# Side-chain swaps in a nanobody against a helix-turn-helix protein

An aspartate, negatively charged between a histidine and a leucine on the same helix, was the most distinctive residue of this site. It belonged to the target, a helix-turn-helix domain-containing protein from Bacilli, and the binder was a nanobody of 125 residues. All structures and binding effects here were model predictions, and experiments might show something different.

Target sequence: MIGTHIRDLRSARQMSQDELGKLVNIDQTLISRVERNHRKVTVDELPKFAKALGVSTEDLLNGEKVSR

Starting nanobody: QVQLVETGGGLVQAGGSLRLSCAASGRTSDIQIMAWFRQAPGTEREFVALIFESGNTLYADSVKGRFVISRDNDKNMAYLQMNSLKSEDTAIYYCGARLRGSGPIYPLSPEGYYWGQGTQVTVSS

Predicted starting complex, target first:
């Protein structure tokens, strides 16, 4: 699941949800929902998460299809 | 506080396969990430693959589609299945473990990992 992958990568870098939110221009409370898979990551948001976490979009998807 | 022991290295022909194993002991309940890095003579230790305790994985571009990392949390083991080996894969392969709270260190960096002694993989052409 993309949300747990985002959480794993963020946590490993000891980055806060607020810090990630600033990098991807998404409010911290919505980051929390993304990480719990309660909010989908859009095709426009995916590259921002990948850049913020230092990985490719392919790495982040781990075989999942992109949501529009 | 974590000890790591690699096994499974050896000599193999190009196109062949090897499976590396890594046994962790010590503070194994605190392990967040298990990883494989490799180092050829005269180079820096480079990232190969990692696996989180959740099962999420990352791979270096050079090994995607050929290598598979897996983990047995009950046995504190990590494995690296290496297929379609190339001469460029020749290196010492190191198993690494990173504990929760190791600092704000990028997980694809070799910093912050406990290391095993390494196992030699040699791919002949």
């Amino acid at each position: 699941m993309i949300g747990t992958h985002i959480r794993d990568l963020r946590s490993a870098r000891q980055m806060s949800q607020d810090e990630l939110g600033k990098l991807v221009n998404i409010d911290q409370t919505l980051i929390s929902r993304v990480e719990r898979n309660h909010r989908k990551v859009t095709v426009d948001e995916l590259p921002k998460f990948a850049k913020a976490l230092g990985v490719s979009t392919e790495d982040l998807l781990n075989g999942e299809k992109v949501s529009r | 506080q974590v000890q790591l022991v690699e096994t499974g290295g050896g000599l193999v022909q190009a196109g062949g396969s090897l499976r590396l194993s890594c046994a962790a002991s010590g503070r194994t309940s605190d392990i967040q990430i298990m990883a494989w890095f490799r180092q050829a003579p005269g180079t820096e230790r480079e990232f190969v693959a990692l696996i989180f305790e959740s099962g999420n994985t990352l791979y270096a571009d050079s090994v995607k589609g050929r290598f598979v990392i897996s983990r047995d949390n009950d046995k504190n083991m990590a494995y690296l299945q290496m297929n379609s080996l190339k001469s460029e894969d020749t290196a010492i392969y190191y198993c690494g473990a990173r504990l929760r709270g190791s600092g704000p260190i990028y997980p694809l960096s070799p910093e912050g990992y406990y290391w095993g002694q390494g196992t030699q993989v040699t791919v002949s052409s």

Numbering ran sequentially along each chain, not by an antibody scheme. At the start, the binder's CDR2 loop lay against the target's His5, Asp8 and Leu9, while CDR3 reached target Ala12, Arg13, Gln14 and Gly54. In CDR1, Gln32 rested on target Ala12, and framework Lys64 formed a salt bridge with target Asp59.

Every swap was made in the binder. Each variant was built from, and compared with, the best design up to that point, called the parent.

## Gly101→Phe and Pro107→Ala

In CDR3, Gly101 grazed target Gln14, and Pro107 lay against target Ala12 and Arg13. The binder with phenylalanine and alanine at these positions was predicted to underperform the parent. It could not be placed reliably on the target. Glycine permits unusual backbone angles and proline restricts them, so either swap may have reshaped the loop.

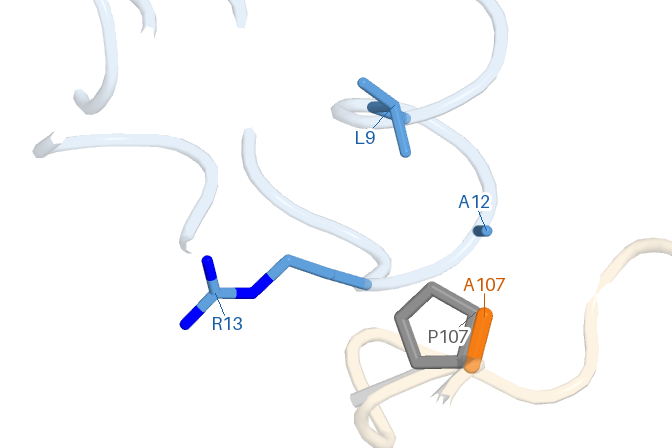
Pro107→Ala, laid onto the parent's pose near target Leu9, Ala12 and Arg13, with the old side chain gray, the new one orange and target residues blue. Throughout, dashed lines are the polar contacts of just the one model drawn; the discussion ignores those that don't recur across predictions.

## Ser54→Val

Ser54 in CDR2 made a hydrogen bond to target Asp8. With valine there, predicted binding deteriorated sharply, and no dependable pose emerged. Valine has no hydroxyl, so it probably left the carboxylate without this partner while crowding it with a branched, nonpolar group.

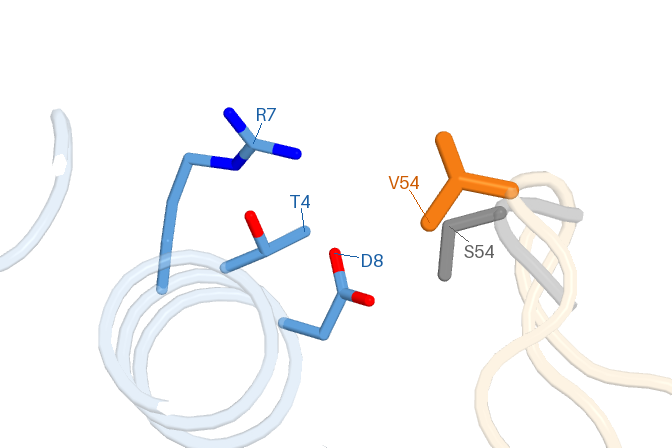
Ser54→Val beside target Thr4, Arg7 and Asp8.

## Thr57→Ile

Thr57, also in CDR2, only brushed target His5 and Asn62. All told, the isoleucine variant bound about as well as the parent in the model, and it was not adopted. Isoleucine still brushed His5, and the backbone of binder Gly101 gained a hydrogen bond to target Gln14. One marginal side chain had apparently replaced another.

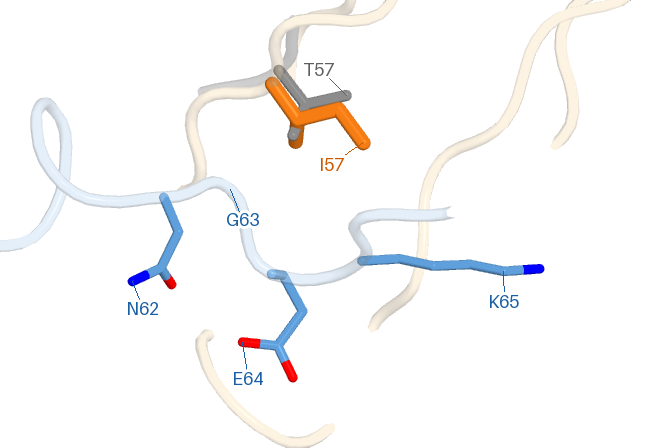
Thr57→Ile near target Asn62, Gly63, Glu64 and Lys65.

## Thr57→Tyr and Gly103→Ser

This variant replaced the same lightly engaged Thr57, along with CDR3 Gly103, which skimmed target Ala12 and Gln14. It was expected to bind more tightly and became the parent.

Tyr57 settled against target Asn62 and hydrogen-bonded to its backbone, while Ser103 remained at the margin. Binder Gln32 and the Gly101 backbone gained hydrogen bonds to target Ser11 and Gln14, respectively, and Pro107 eased off target Ala12. Tyrosine's reach and broad ring offered a plausible explanation, but neither swap was tested alone.

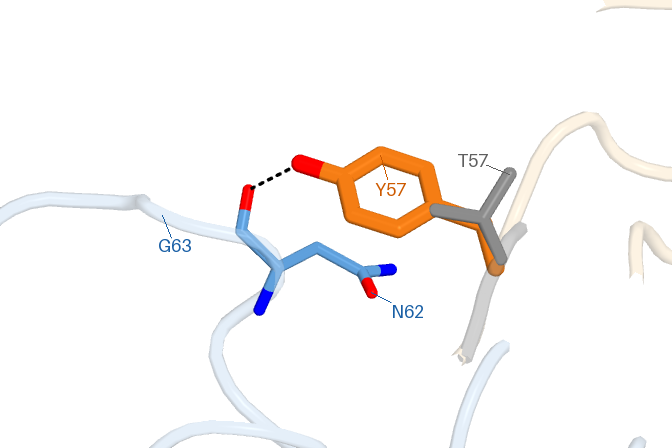
Thr57→Tyr beside target Asn62 and Gly63.

## Phe52→Leu and Arg98→Tyr

Phe52 in CDR2 covered target Asp8 and Leu9. Arg98 in CDR3, initially hydrogen-bonded to the backbone of target Ala12, now made only glancing contact with that residue. The predicted effect of the paired swaps was a much looser hold, with no trustworthy pose. Losing the flat ring against the helix could have been responsible, as could losing the arginine.

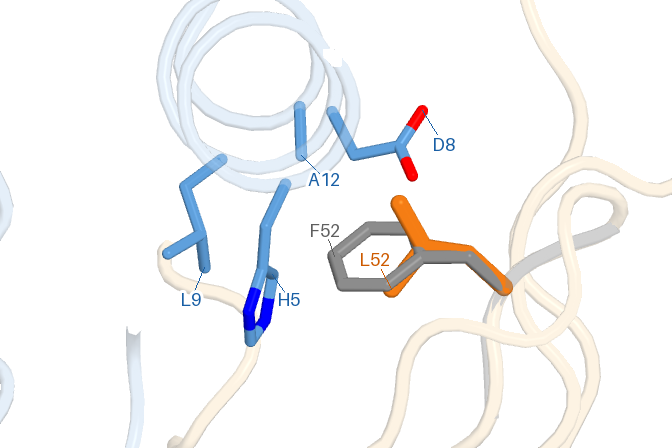
Phe52→Leu, laid onto the parent's pose near target His5, Asp8, Leu9 and Ala12.

## Phe52→Met and Tyr59→Phe

Here Phe52, on target Asp8 and Leu9, was changed together with CDR2 Tyr59, which lightly touched target Asp59. This binder was computed to fall far short of the parent, and its position was uncertain. Methionine is hydrophobic but flexible, and perhaps a poor substitute for a rigid ring, although the lost hydroxyl of Tyr59 may also have mattered.

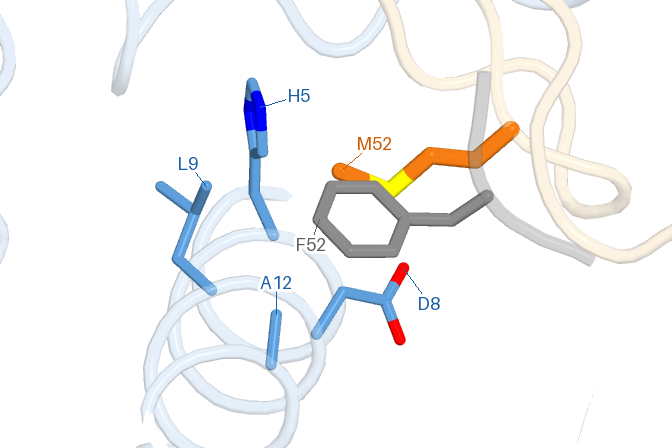
Phe52→Met near target His5, Asp8, Leu9 and Ala12.

## Ser103→Thr

Ser103 sat at the edge of target Ala12 and Gln14. With threonine, modelled binding deteriorated. Thr103 kept no lasting contact with the target, although the backbone of binder Ser102 gained a hydrogen bond to target Gln14 and Pro104 met target Arg13. A branch next to the backbone may have nudged this glycine-rich stretch into a less suitable shape.

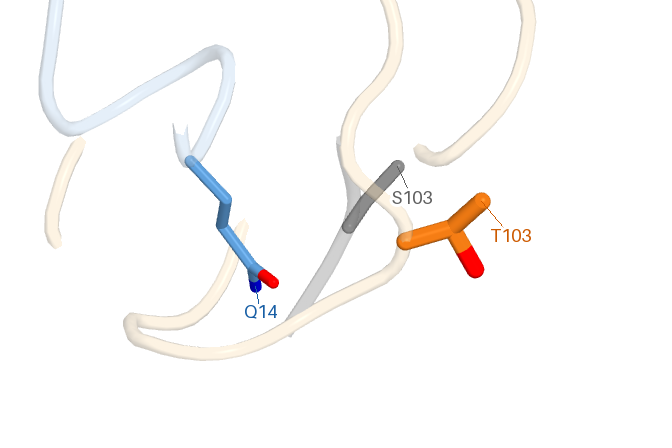
Ser103→Thr near target Gln14.

## Ile105→Tyr

Ile105 in CDR3 made only faint contact with target Ala12. The tyrosine variant bound more strongly in the prediction and was carried forward. Tyr105 merely grazed target Ala12 and Arg13, while binder Pro107 returned to Ala12 and Tyr106 lost its packing against Arg13. These contacts did not explain the gain, which may have come indirectly through loop shape.

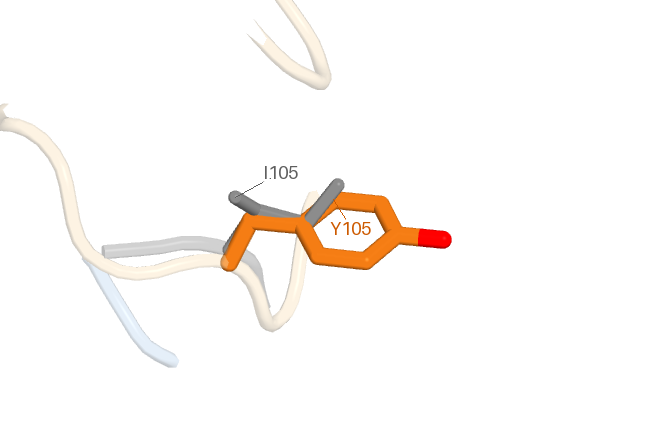
Ile105→Tyr, with no target residue close enough to be drawn.

## Asn56→Arg and Pro107→Val

Asn56 in CDR2 leaned on target His5 and hydrogen-bonded to Asp8, and Pro107 rested on target Ala12. The variant with arginine and valine was expected to bind far less tightly than the parent.

Yet Arg56 looked well connected. It lay against target His5 and Asn62, hydrogen-bonded to Asn62 and the Leu61 backbone, and formed a salt bridge with Glu64. Binder Arg98 also regained its bond to the target's Ala12 backbone, while Val107 only brushed target Leu9 and Ala12. Exposed polar contacts often repay little of the cost of shedding water, and losing proline may have unsettled CDR3, but the swaps could not be judged separately.

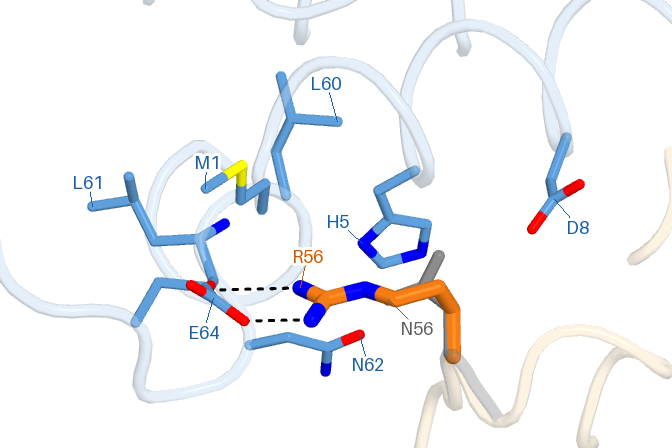
Asn56→Arg among target His5, Asp8, Leu61, Asn62 and Glu64.

## Tyr106→Leu

Tyr106 in CDR3 lay on target Gly54 and hydrogen-bonded to its backbone. Leucine gave a looser predicted hold. Leu106 rested on target Arg13 instead, and binder Pro107 lost its packing on target Ala12. Glycine leaves the backbone exposed, which probably suited a long ring tipped with a hydroxyl better than a shorter, nonpolar group.

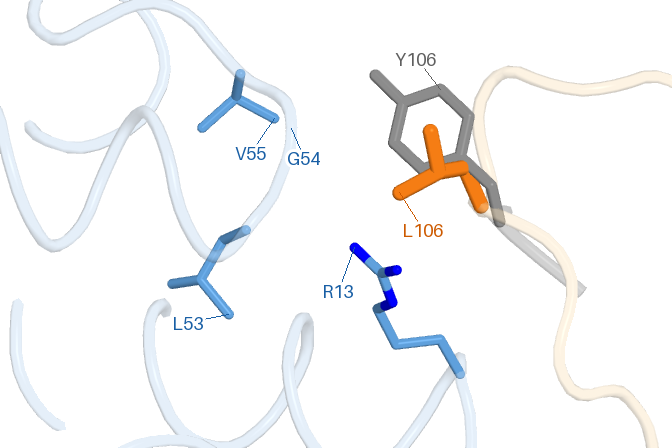
Tyr106→Leu near target Arg13, Leu53, Gly54 and Val55.

## Asn56→Leu and Tyr57→Asp

These neighbors in CDR2 were changed together, Asn56 from its place at target His5 and Asp8, and Tyr57 from its place on target Asn62. The binder was predicted to underperform the parent badly, and no convincing pose was found. Aspartate removed a ring and brought negative charge toward a surface already bearing target Asp8 and Asp59. That was a possible cause, though leucine may have contributed.

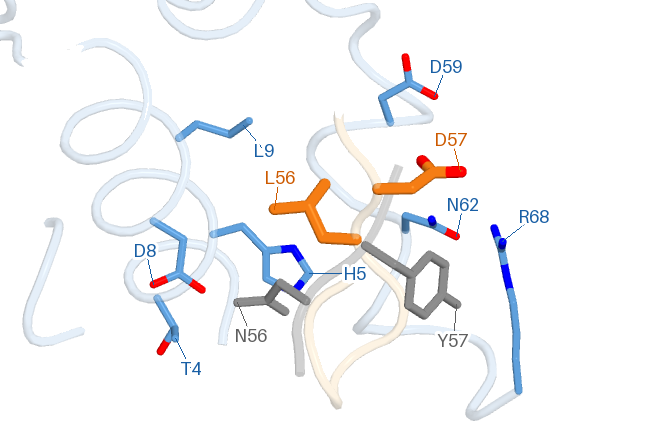
Asn56→Leu and Tyr57→Asp near target His5, Asp8, Leu9, Asp59 and Asn62.

## Arg98→Thr

In this parent, Arg98 scarcely reached target Ala12. With threonine, computed binding deteriorated severely. Thr98 had no persistent target contact, binder Gly101 and Pro104 lost their interactions with target Gln14, and Pro107 left target Ala12. New contacts from Phe52 to Ala12 and from the Ser103 backbone to Gln14 evidently did not compensate. Arginine probably helped organize CDR3, a role that its slight contact with the target concealed.

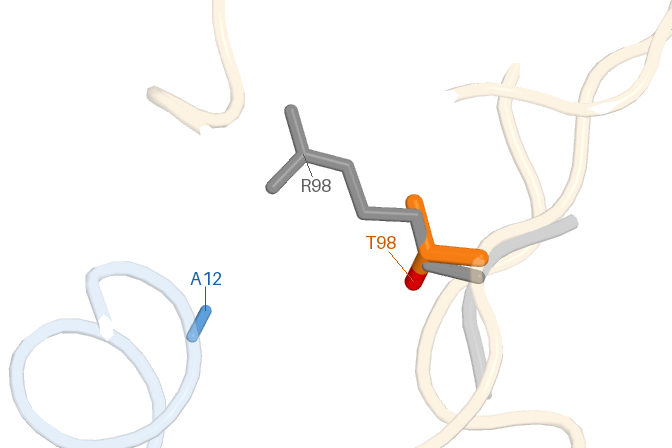
Arg98→Thr near target Ala12.

## Asn56→Phe

This time Asn56, with its contact to target His5 and hydrogen bond to Asp8, was replaced alone. Overall, the phenylalanine variant was predicted to bind more strongly, and it became the parent.

Phe56 spread across target His5, Leu9, Leu60 and Asn62, and binder Phe52 extended its packing to target Ala12. The ring apparently filled a partly hydrophobic patch well enough to outweigh the lost hydrogen bond. Arginine and leucine had each been tried only with a second swap, so whether the patch needed an aromatic ring remained open.

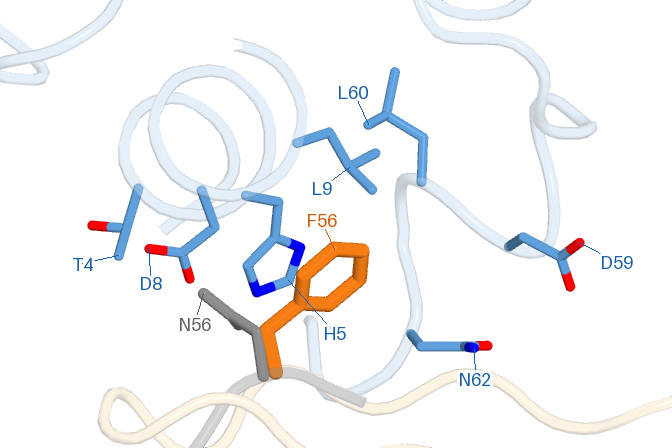
Asn56→Phe among target His5, Asp8, Leu9, Leu60 and Asn62.

## Pro104→Gln and Pro107→Met

In CDR3, Pro104 rested on target Gln14, while Pro107 now only skimmed target Leu9 and Ala12. The variant lacking both prolines was expected to bind less tightly.

Met107 reached target Leu9 and binder Phe56 met target Asp59, but Gln104 hardly engaged target Gln14. The backbone hydrogen bond to Gln14 moved from binder Gly101 to Ser103, and Tyr106 lost its packing on target Gly54. The loop may have become too flexible, with either swap or both responsible.

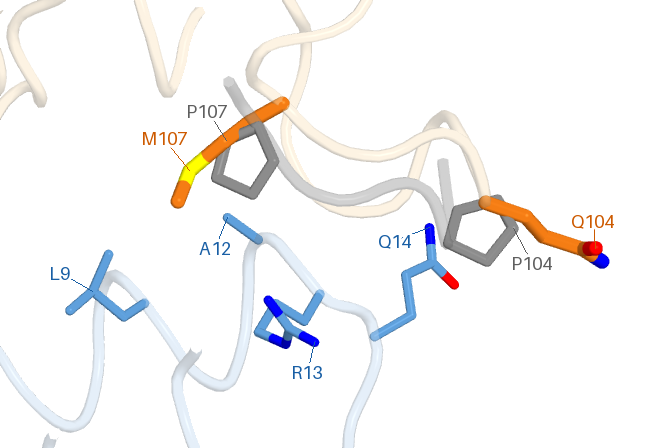
Pro104→Gln and Pro107→Met near target Leu9, Ala12, Arg13 and Gln14.

## Tyr106→Val

Tyr106 still covered target Gly54 and bonded to its backbone. The modelled effect of valine was a looser hold. Like leucine before it, Val106 lay against target Arg13 instead. The agreement suggested that a smaller hydrophobic group could not replace tyrosine, although it did not separate the value of the ring from that of the hydroxyl.

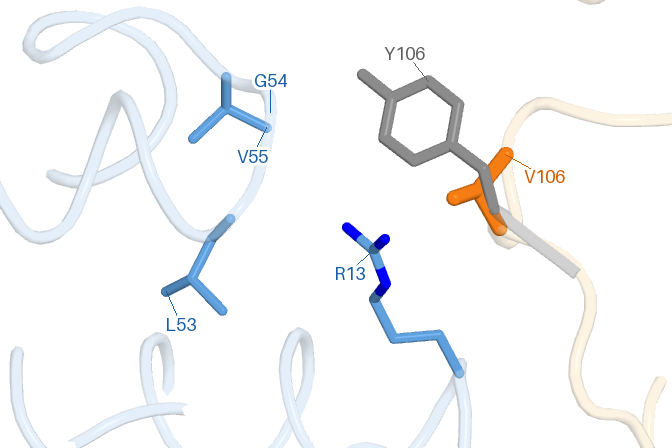
Tyr106→Val near target Arg13, Leu53, Gly54 and Val55.

## Phe52→Leu

Phe52 now spanned target Asp8, Leu9 and Ala12. The binder with leucine as its only change was predicted to trail the parent by a wide margin, and it had no reliable pose. This isolated a swap previously seen only in a pair. Along with the methionine variant, it suggested that the helix called for a broad, flat ring and that hydrophobicity alone was insufficient.

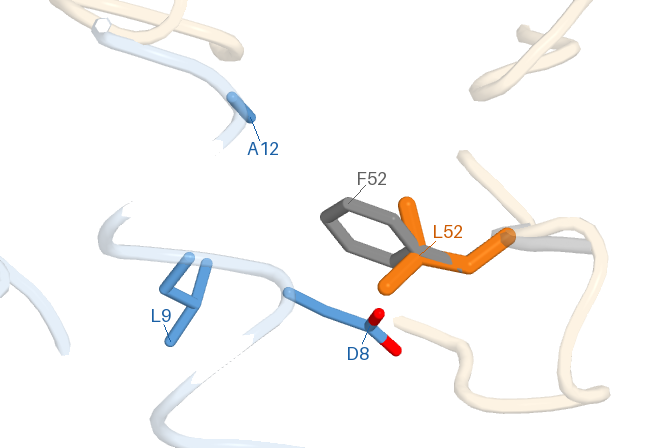
Phe52→Leu, laid onto the parent's pose near target Asp8, Leu9 and Ala12.

## Gln32→Lys and Tyr105→Gln

Gln32 in CDR1 hydrogen-bonded to target Ser11 and lay on Ala12, while Tyr105 grazed target Ala12 and Arg13. With lysine and glutamine in their places, predicted binding deteriorated. Lys32 traded the glutamine's contacts for a salt bridge with target Asp8, Gln105 only brushed target Ala12, and the binder's Ser103 backbone bonded to target Gln14. The salt bridge may have been a poor exchange, or losing Tyr105 may have undone its earlier benefit.

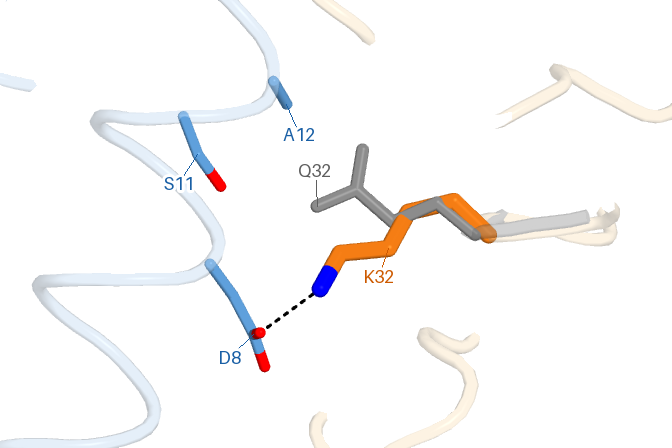
Gln32→Lys near target Asp8, Ser11 and Ala12.

## The resulting design

The best design was the Asn56→Phe variant, which also carried Thr57→Tyr, Gly103→Ser and Ile105→Tyr. It was predicted to bind far better than the starting nanobody, and its interface was modelled with confidence.

Final nanobody: QVQLVETGGGLVQAGGSLRLSCAASGRTSDIQIMAWFRQAPGTEREFVALIFESGFYLYADSVKGRFVISRDNDKNMAYLQMNSLKSEDTAIYYCGARLRGSSPYYPLSPEGYYWGQGTQVTVSS

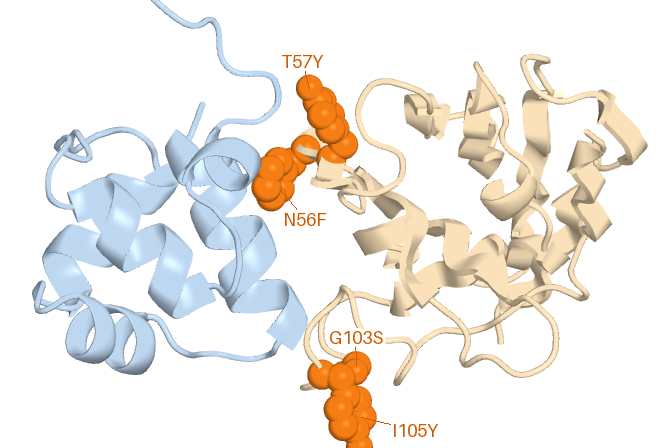
The whole final complex, with the target pale blue, the binder pale orange and the side chains that differed from the start as orange spheres.

## What the predictions favored at this site

The predictions favored aromatic rings in CDR2: Phe52 over target Asp8, Leu9 and Ala12, and Phe56 over target His5, Leu9, Leu60 and Asn62. Beside them, they favored a small hydrogen-bond donor, Ser54, facing Asp8. Tyr57 lay along target Asn62 and Gly63, although its benefit was seen only together with Ser103.

In CDR3, they favored Tyr106 against the backbone of target Gly54, and a loop that presented Pro104 and the Gly101 backbone to target Gln14. Arg98, Ser103 and Tyr105 were preferred to the alternatives tried, despite little direct contact. Gln32 at target Ser11 and Ala12 completed the interface, along with Leu58 and Lys64 at target Asp59, a pair that was never varied.

The predictions argued against aliphatic replacements for the binder's Phe52 or Tyr106, valine for Ser54, and threonine for Arg98 or Ser103. Less firmly, since these swaps came in pairs, they discouraged removing the CDR3 prolines or introducing charge at binder positions 32, 56 and 57.